# An arginine on a Deinococcus protein, and the minibinder that meets it

An arginine projects from a helix of our target, a DUF6174 domain-containing protein from Deinococcus, offering a positive charge, hydrogen-bond donors and a long stem to lie against. Facing it is a 64-residue minibinder.

Target sequence: MRPDFTALKAQLTRACAQWNARRPASYTYDLRQIAAPVLFPETRVTVVGGRVTRTDLLPGQQGDPNPLAAQTIDARFDELFQTLQRQSRAACPDVQVSFDPALGYPTRVYSGMGDGGIADGFGEWSIRNFTPLK

Starting binder: QVGDVRVDGRPITFSDLPRLSTEQLREAERDIKRIARENPDLEYDNSVQAHLGLILIELRRNAR

That arginine, Arg86, begins hydrogen-bonded to a binder loop. The binder's third helix follows, crossing the target's strands at Ala35 and Phe122 and continuing to its Pro67 and Asp64.

All structures and binding effects here are computed, not measured. Each design mutates the reference, the best binder so far, and its mutations carry forward only if it becomes the new reference.

## The third helix and its footing

Problem: What happens if Ala50 goes to Tyr and Gly53 to Met, midway along the third helix?

Solution: Predicted binding is reduced. Ala50 rests on target Ala35, while Gly53 only grazes the surface. The mutant has no reliable placement, perhaps because one or both larger side chains lack room.

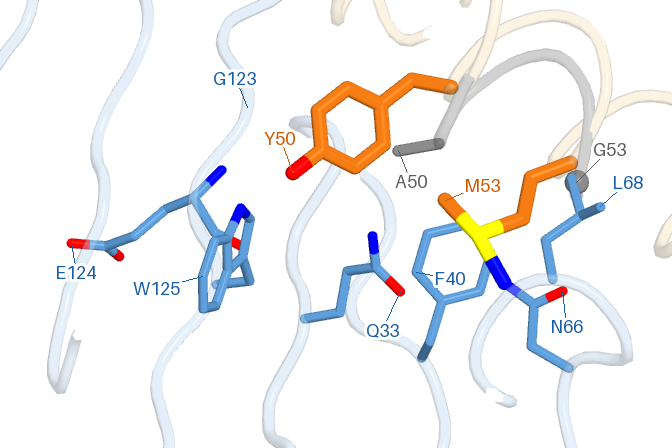
Ala50 to Tyr and Gly53 to Met, with old side chains gray, new ones orange, and target residues including Phe40 and Leu68 blue. In every panel, a dashed line is a polar contact in that particular model; the text follows the consensus of the predictions, so the two can differ.

Problem: What about Asp45 to Ser, at the start of that helix?

Solution: This design is predicted to bind more tightly and becomes the reference. Aspartate only brushes target Arg86, whereas serine settles against it. The smaller, neutral group may simply fit better.

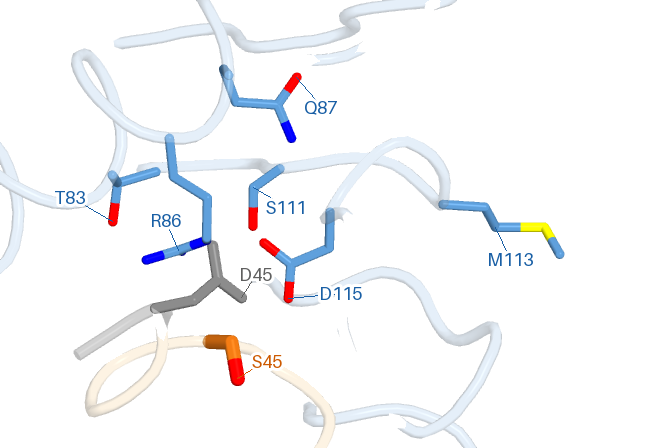
Asp45 to Ser beside target Arg86, Gln87 and Met113.

Problem: Suppose Ser45 goes to Gln, Asn46 to Arg and Val48 to Ile?

Solution: Predicted binding is greatly reduced, and no clear binding mode emerges. Val48 has no lasting contact, but Asn46 hydrogen-bonds to the target backbone at Ser111, Gly121 and Gly123. A long arginine probably cannot reproduce that network, though the mutations are not separated.

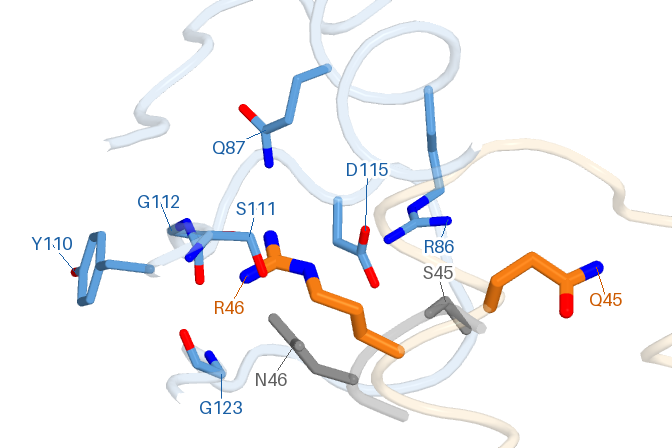
Asn46 to Arg and Ser45 to Gln, overlaid on the earlier pose near target Arg86 and Ser111.

Problem: How does the binder respond to Val5 to Ala, in an early loop, with Leu54 to Ile?

Solution: It is predicted to bind much more weakly, with no dependable pose. Leu54 lies against target Val38, while Val5 has no regular partner. Isoleucine's branch near the backbone may spoil that fit, or Val5 may support the fold.

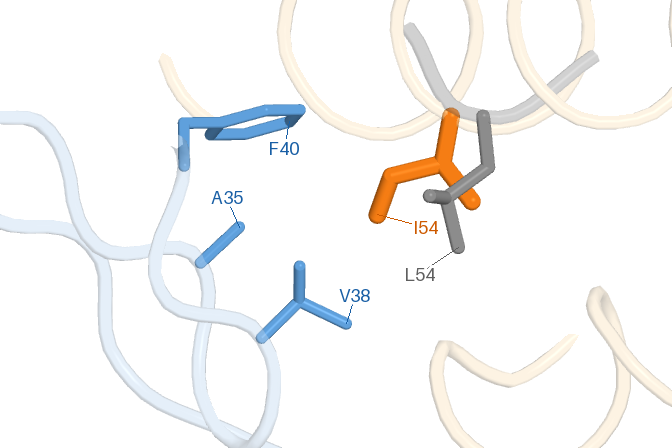
Leu54 to Ile with target Ala35, Val38 and Phe40.

Problem: What does Arg60 to Pro do, late in the third helix?

Solution: It reduces predicted binding. Arg60 leans on target Pro67, and the mutant cannot be placed with confidence. Proline lacks a backbone amide hydrogen and probably distorts the helix.

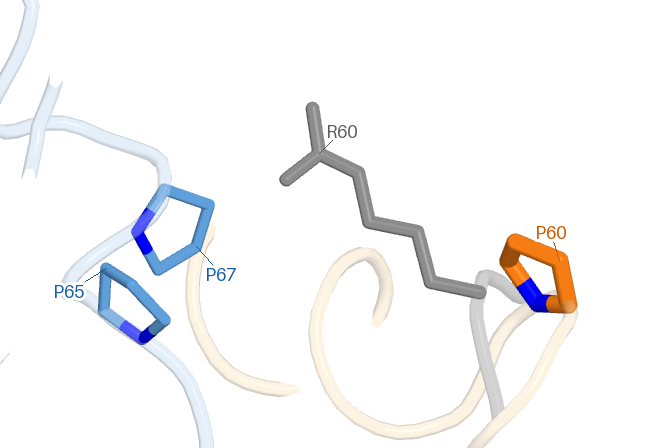
Arg60 to Pro opposite target Pro65 and Pro67.

## Across the target's strands

Problem: What follows from Asn46 to Tyr alone?

Solution: Weaker binding is predicted. Tyrosine still touches target Phe122 and bonds to the backbone of Ala119 and Gly121, but the hydrogen bonds to Ser111 and Gly123 disappear. Binder Tyr44 also loses its bond to target Arg86. The ring seems to shift the binder, and new contacts with target Ile118 do not compensate.

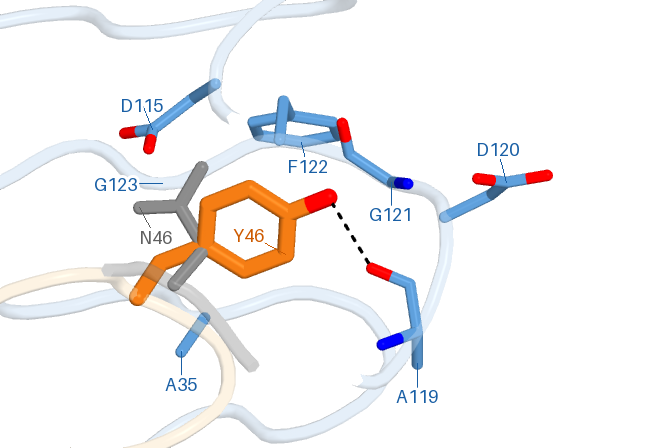
Asn46 to Tyr among target Ala119, Gly121 and Phe122.

Problem: How do Phe14 to Tyr, in the first helix, Ser47 to Thr and Leu56 to Glu combine?

Solution: Predicted binding falls sharply, leaving the pose unresolved. Phe14 meets target Pro37, Ser47 meets Ile118 and Ala119, and Leu56 covers Pro67 and Leu68. Added polarity may be costly against these nonpolar partners, but no single mutation can be blamed.

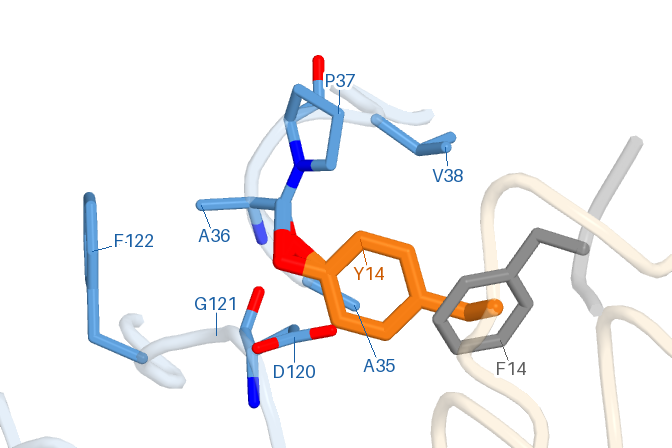
Phe14 to Tyr near target Pro37 and Val38.

Problem: And Tyr44 to Phe, in the loop before the third helix, with Asn46 to Ala and Val48 to Leu?

Solution: The design is predicted to bind more weakly, and its placement is uncertain. Tyr44 lies against target Glu79 and Gln82, where its hydroxyl may help. Alanine also cannot make the side-chain hydrogen bonds of Asn46, another plausible cost.

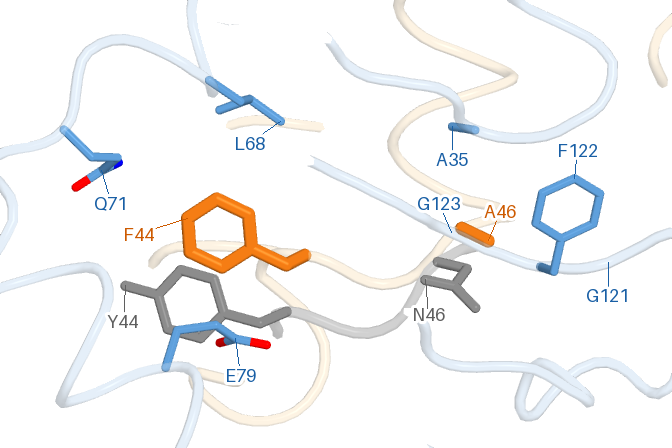
Asn46 to Ala and Tyr44 to Phe with target Glu79, Phe122 and Gly123.

Problem: What if Tyr44 goes to Leu, Ala50 to Gln and Arg61 to Gln?

Solution: Predicted binding is much reduced, with no trustworthy complex. Arg61 gives up the charge that pairs with target Asp64, Tyr44 loses its ring, and position 50 grows against target Ala35. Any of these could contribute.

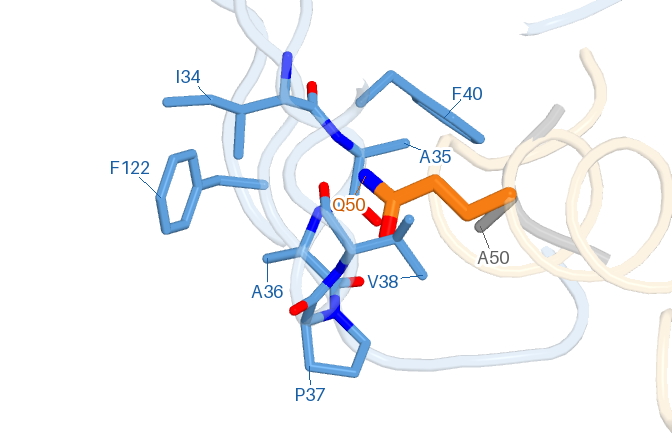
Ala50 to Gln, overlaid on the earlier pose beside target Ala35 and Val38.

## From the helix tip to the flanking loops

Problem: What is the effect of Leu56 to Gly with Arg60 to Leu?

Solution: Predicted binding is essentially unchanged. Glycine surrenders most of the contact with target Pro67 and Leu68, while Leu60 still covers Pro67. This end may be forgiving, or the mutations may offset each other.

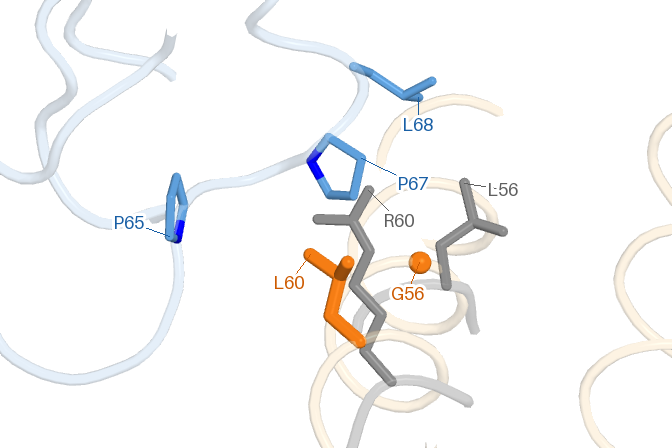
Arg60 to Leu and Leu56 to Gly facing target Pro67 and Leu68.

Problem: What about Leu42 to Phe, in the loop before the helix?

Solution: Predicted binding stays about level. Leucine skims target Arg86 and Gly116. The ring makes fuller contact with Gly116, apparently to little benefit.

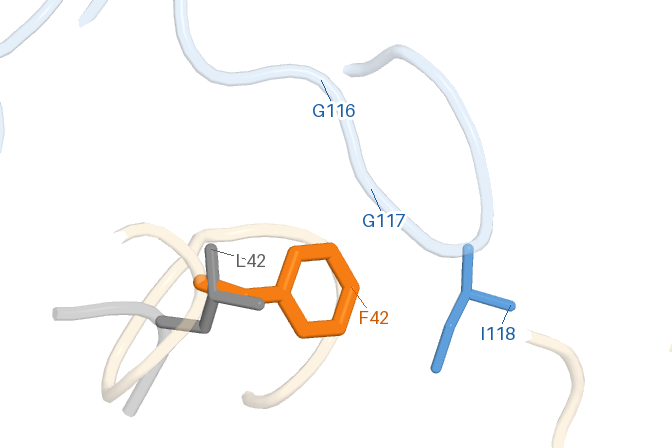
Leu42 to Phe near target Gly116, with the old binder overlaid on the new pose.

Problem: How does Ala50 to Phe fare alongside Arg60 to Ala?

Solution: The pair reduces predicted binding and yields no settled pose. Alanine offers target Pro67 less surface, but the likelier cause is a bulky ring at position 50 crowding target Ala35.

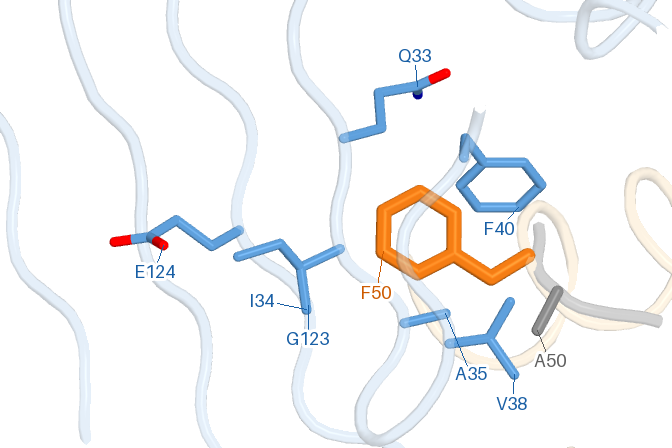
Ala50 to Phe among target Ala35, Val38 and Phe40.

Problem: Suppose Val2 goes to Ser, near the amino terminus, and Leu52 to Ile, in the third helix?

Solution: This binder is predicted to bind more weakly. Ile52 keeps its contact with target Leu68, but Ser2 lets go of Ile118, and binder Tyr44 loses its bond to target Arg86. These losses may outweigh new packing by binder Gln49 and Ala50.

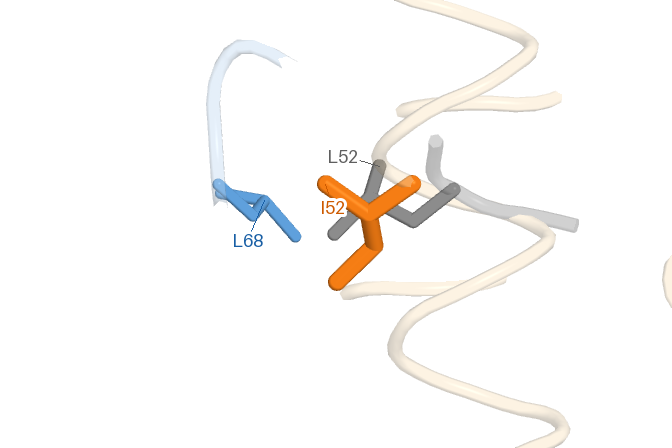
Leu52 to Ile against target Leu68.

## Around Arg86 and back along the helix

Problem: What comes of Gly3 to Asp, Tyr44 to Gln and Ser45 to Asp?

Solution: Predicted binding drops steeply, and the model finds no convincing arrangement. Gly3 has no stable target contact. Restoring Asp45 undoes an earlier gain, and removing the Tyr44 ring from target Glu79 and Gln82 may add to the cost.

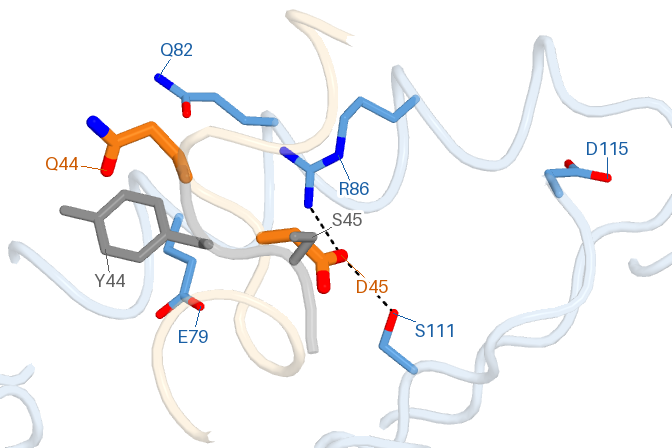
Tyr44 to Gln and Ser45 to Asp with target Glu79, Gln82 and Arg86.

Problem: And Tyr44 to Arg with Ala50 to Val?

Solution: Far weaker binding is predicted, again without a reliable pose. Arginine puts a positive charge where the backbone bonds to target Arg86, and valine adds bulk against target Ala35. Repulsion, crowding or both could be responsible.

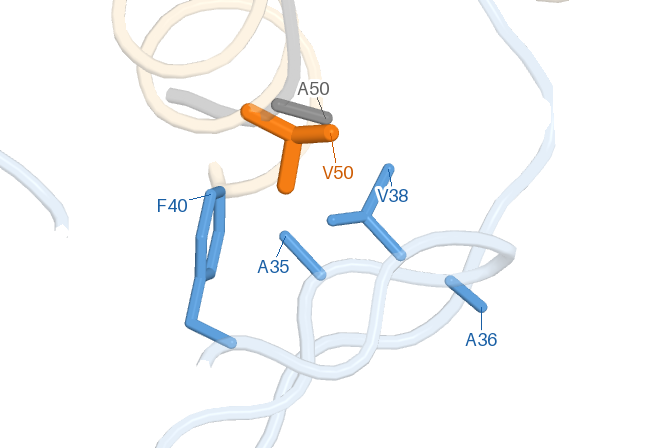
Ala50 to Val, overlaid on the earlier pose near target Ala35 and Phe40.

Problem: What happens with Glu43 to Asp in the loop and Ser47 to Gly in the helix?

Solution: Predicted binding is greatly improved, making this the reference. Glu43 hardly reaches target Gln82, whereas Asp43 nestles against Arg86 and hydrogen-bonds to Gln87. Gly47 relinquishes target Ile118 and Ala119. Together, the shorter residues may let the binder reseat itself.

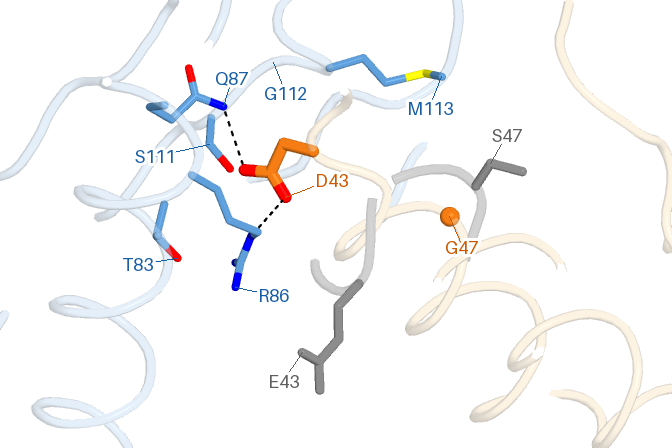
Glu43 to Asp and Ser47 to Gly near target Arg86 and Gln87, with the old binder overlaid on the new pose.

Problem: How does this reference take Leu42 to Phe with Asp43 to Leu?

Solution: The result is predicted to bind far more weakly. Phe42 gains contacts with target Arg86, Gly116 and Gly117, but Leu43 holds neither Arg86 nor Gln87. Since Phe42 alone is neutral in the previous reference, losing aspartate is the likelier cause.

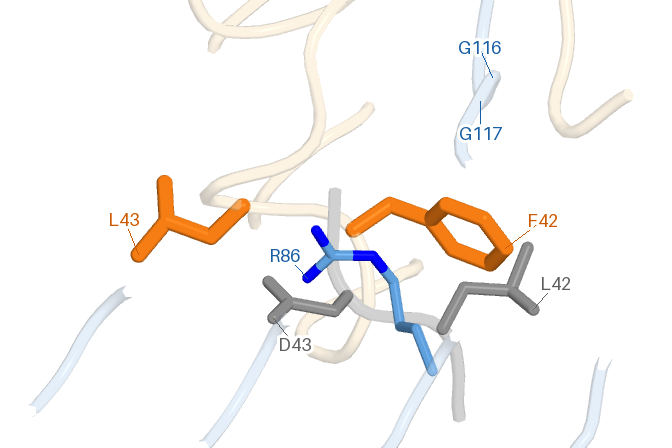
Leu42 to Phe and Asp43 to Leu near target Arg86 and Gly116, with the old binder overlaid on the new pose.

Problem: What about Asp4 to Asn, Ser45 to Glu and Gly47 to Ala?

Solution: Predicted binding is improved, and all three enter the reference. Glu45 forms a salt bridge with target Arg86, which serine by now only grazes, despite the like charge of target Glu79 nearby. Ala47 brushes target Met113 and may steady the helix, while position 4 remains unengaged. The bridge is a plausible explanation, but is not isolated.

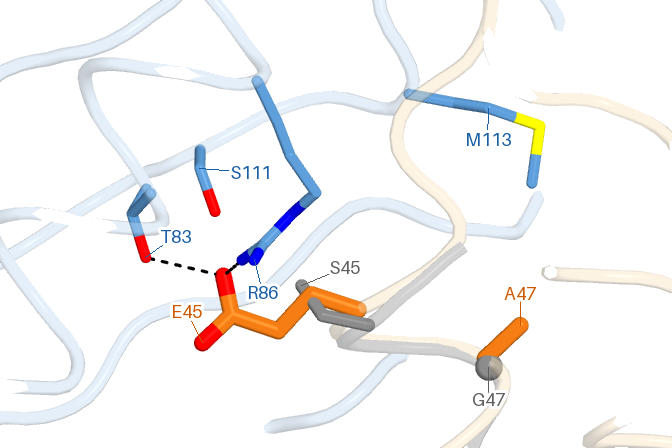
Ser45 to Glu and Gly47 to Ala with target Arg86 and Met113.

Problem: What does reversing a charge, Arg60 to Glu, do?

Solution: It leaves predicted binding about the same, so the reference keeps arginine. Glutamate loses the contact with target Pro67, suggesting that this contact contributes little.

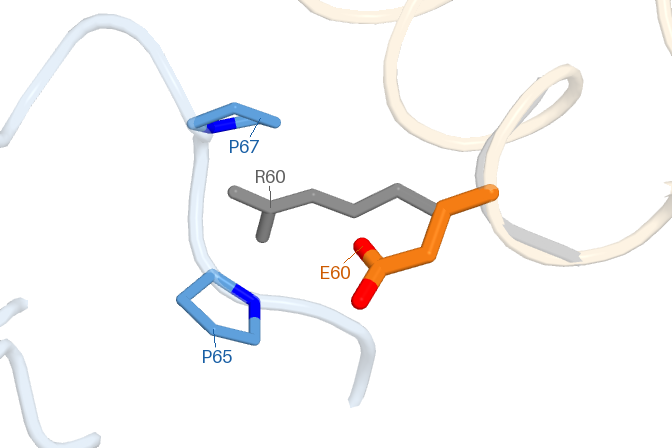
Arg60 to Glu opposite target Pro65 and Pro67.

## The whole interface

The best design carries Asp4 to Asn, Glu43 to Asp, Asp45 to Glu and Ser47 to Ala. Its interface is confidently modelled, and it is predicted to bind much more tightly than the starting binder.

Final binder: QVGNVRVDGRPITFSDLPRLSTEQLREAERDIKRIARENPDLDYENAVQAHLGLILIELRRNAR

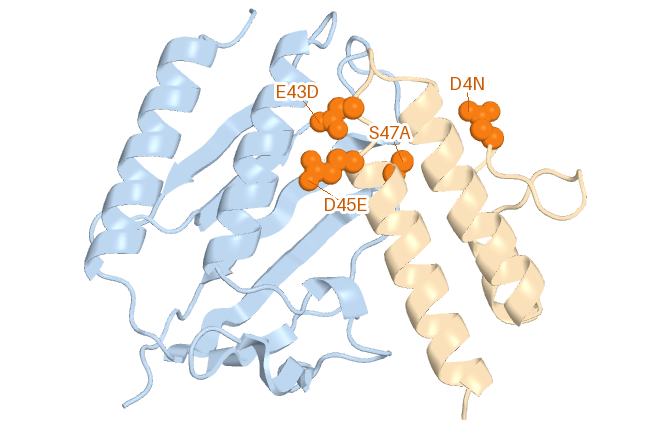
The final complex, with the target pale blue, the binder pale orange and side chains that differ from the start as orange spheres.

What does this target want? The predictions favor well-placed acids around its Arg86: a short aspartate at binder position 43, also bonding to target Gln87, and a longer glutamate at 45. Both form salt bridges in the final model. The starting binder has the same acids in the opposite order, so geometry appears to matter beyond charge. Binder Leu42 and Tyr44 complete this patch against target Met113, and every design replacing Tyr44 fares worse, though always with other mutations.

Along the strands, the predictions favor a compact hydrogen-bonding Asn46, small residues at 47 and 50, and nonpolar Phe14 and Leu54 against target Val38. Farther along, binder Leu56 and Ile57 cover target Pro67, and binder Arg61 pairs with target Asp64. Position 60 accepts varied side chains, but the predictions argue against proline there, tyrosine at 46 and, on the evidence of combined mutations, leucine at 43 or anything larger than alanine at 50.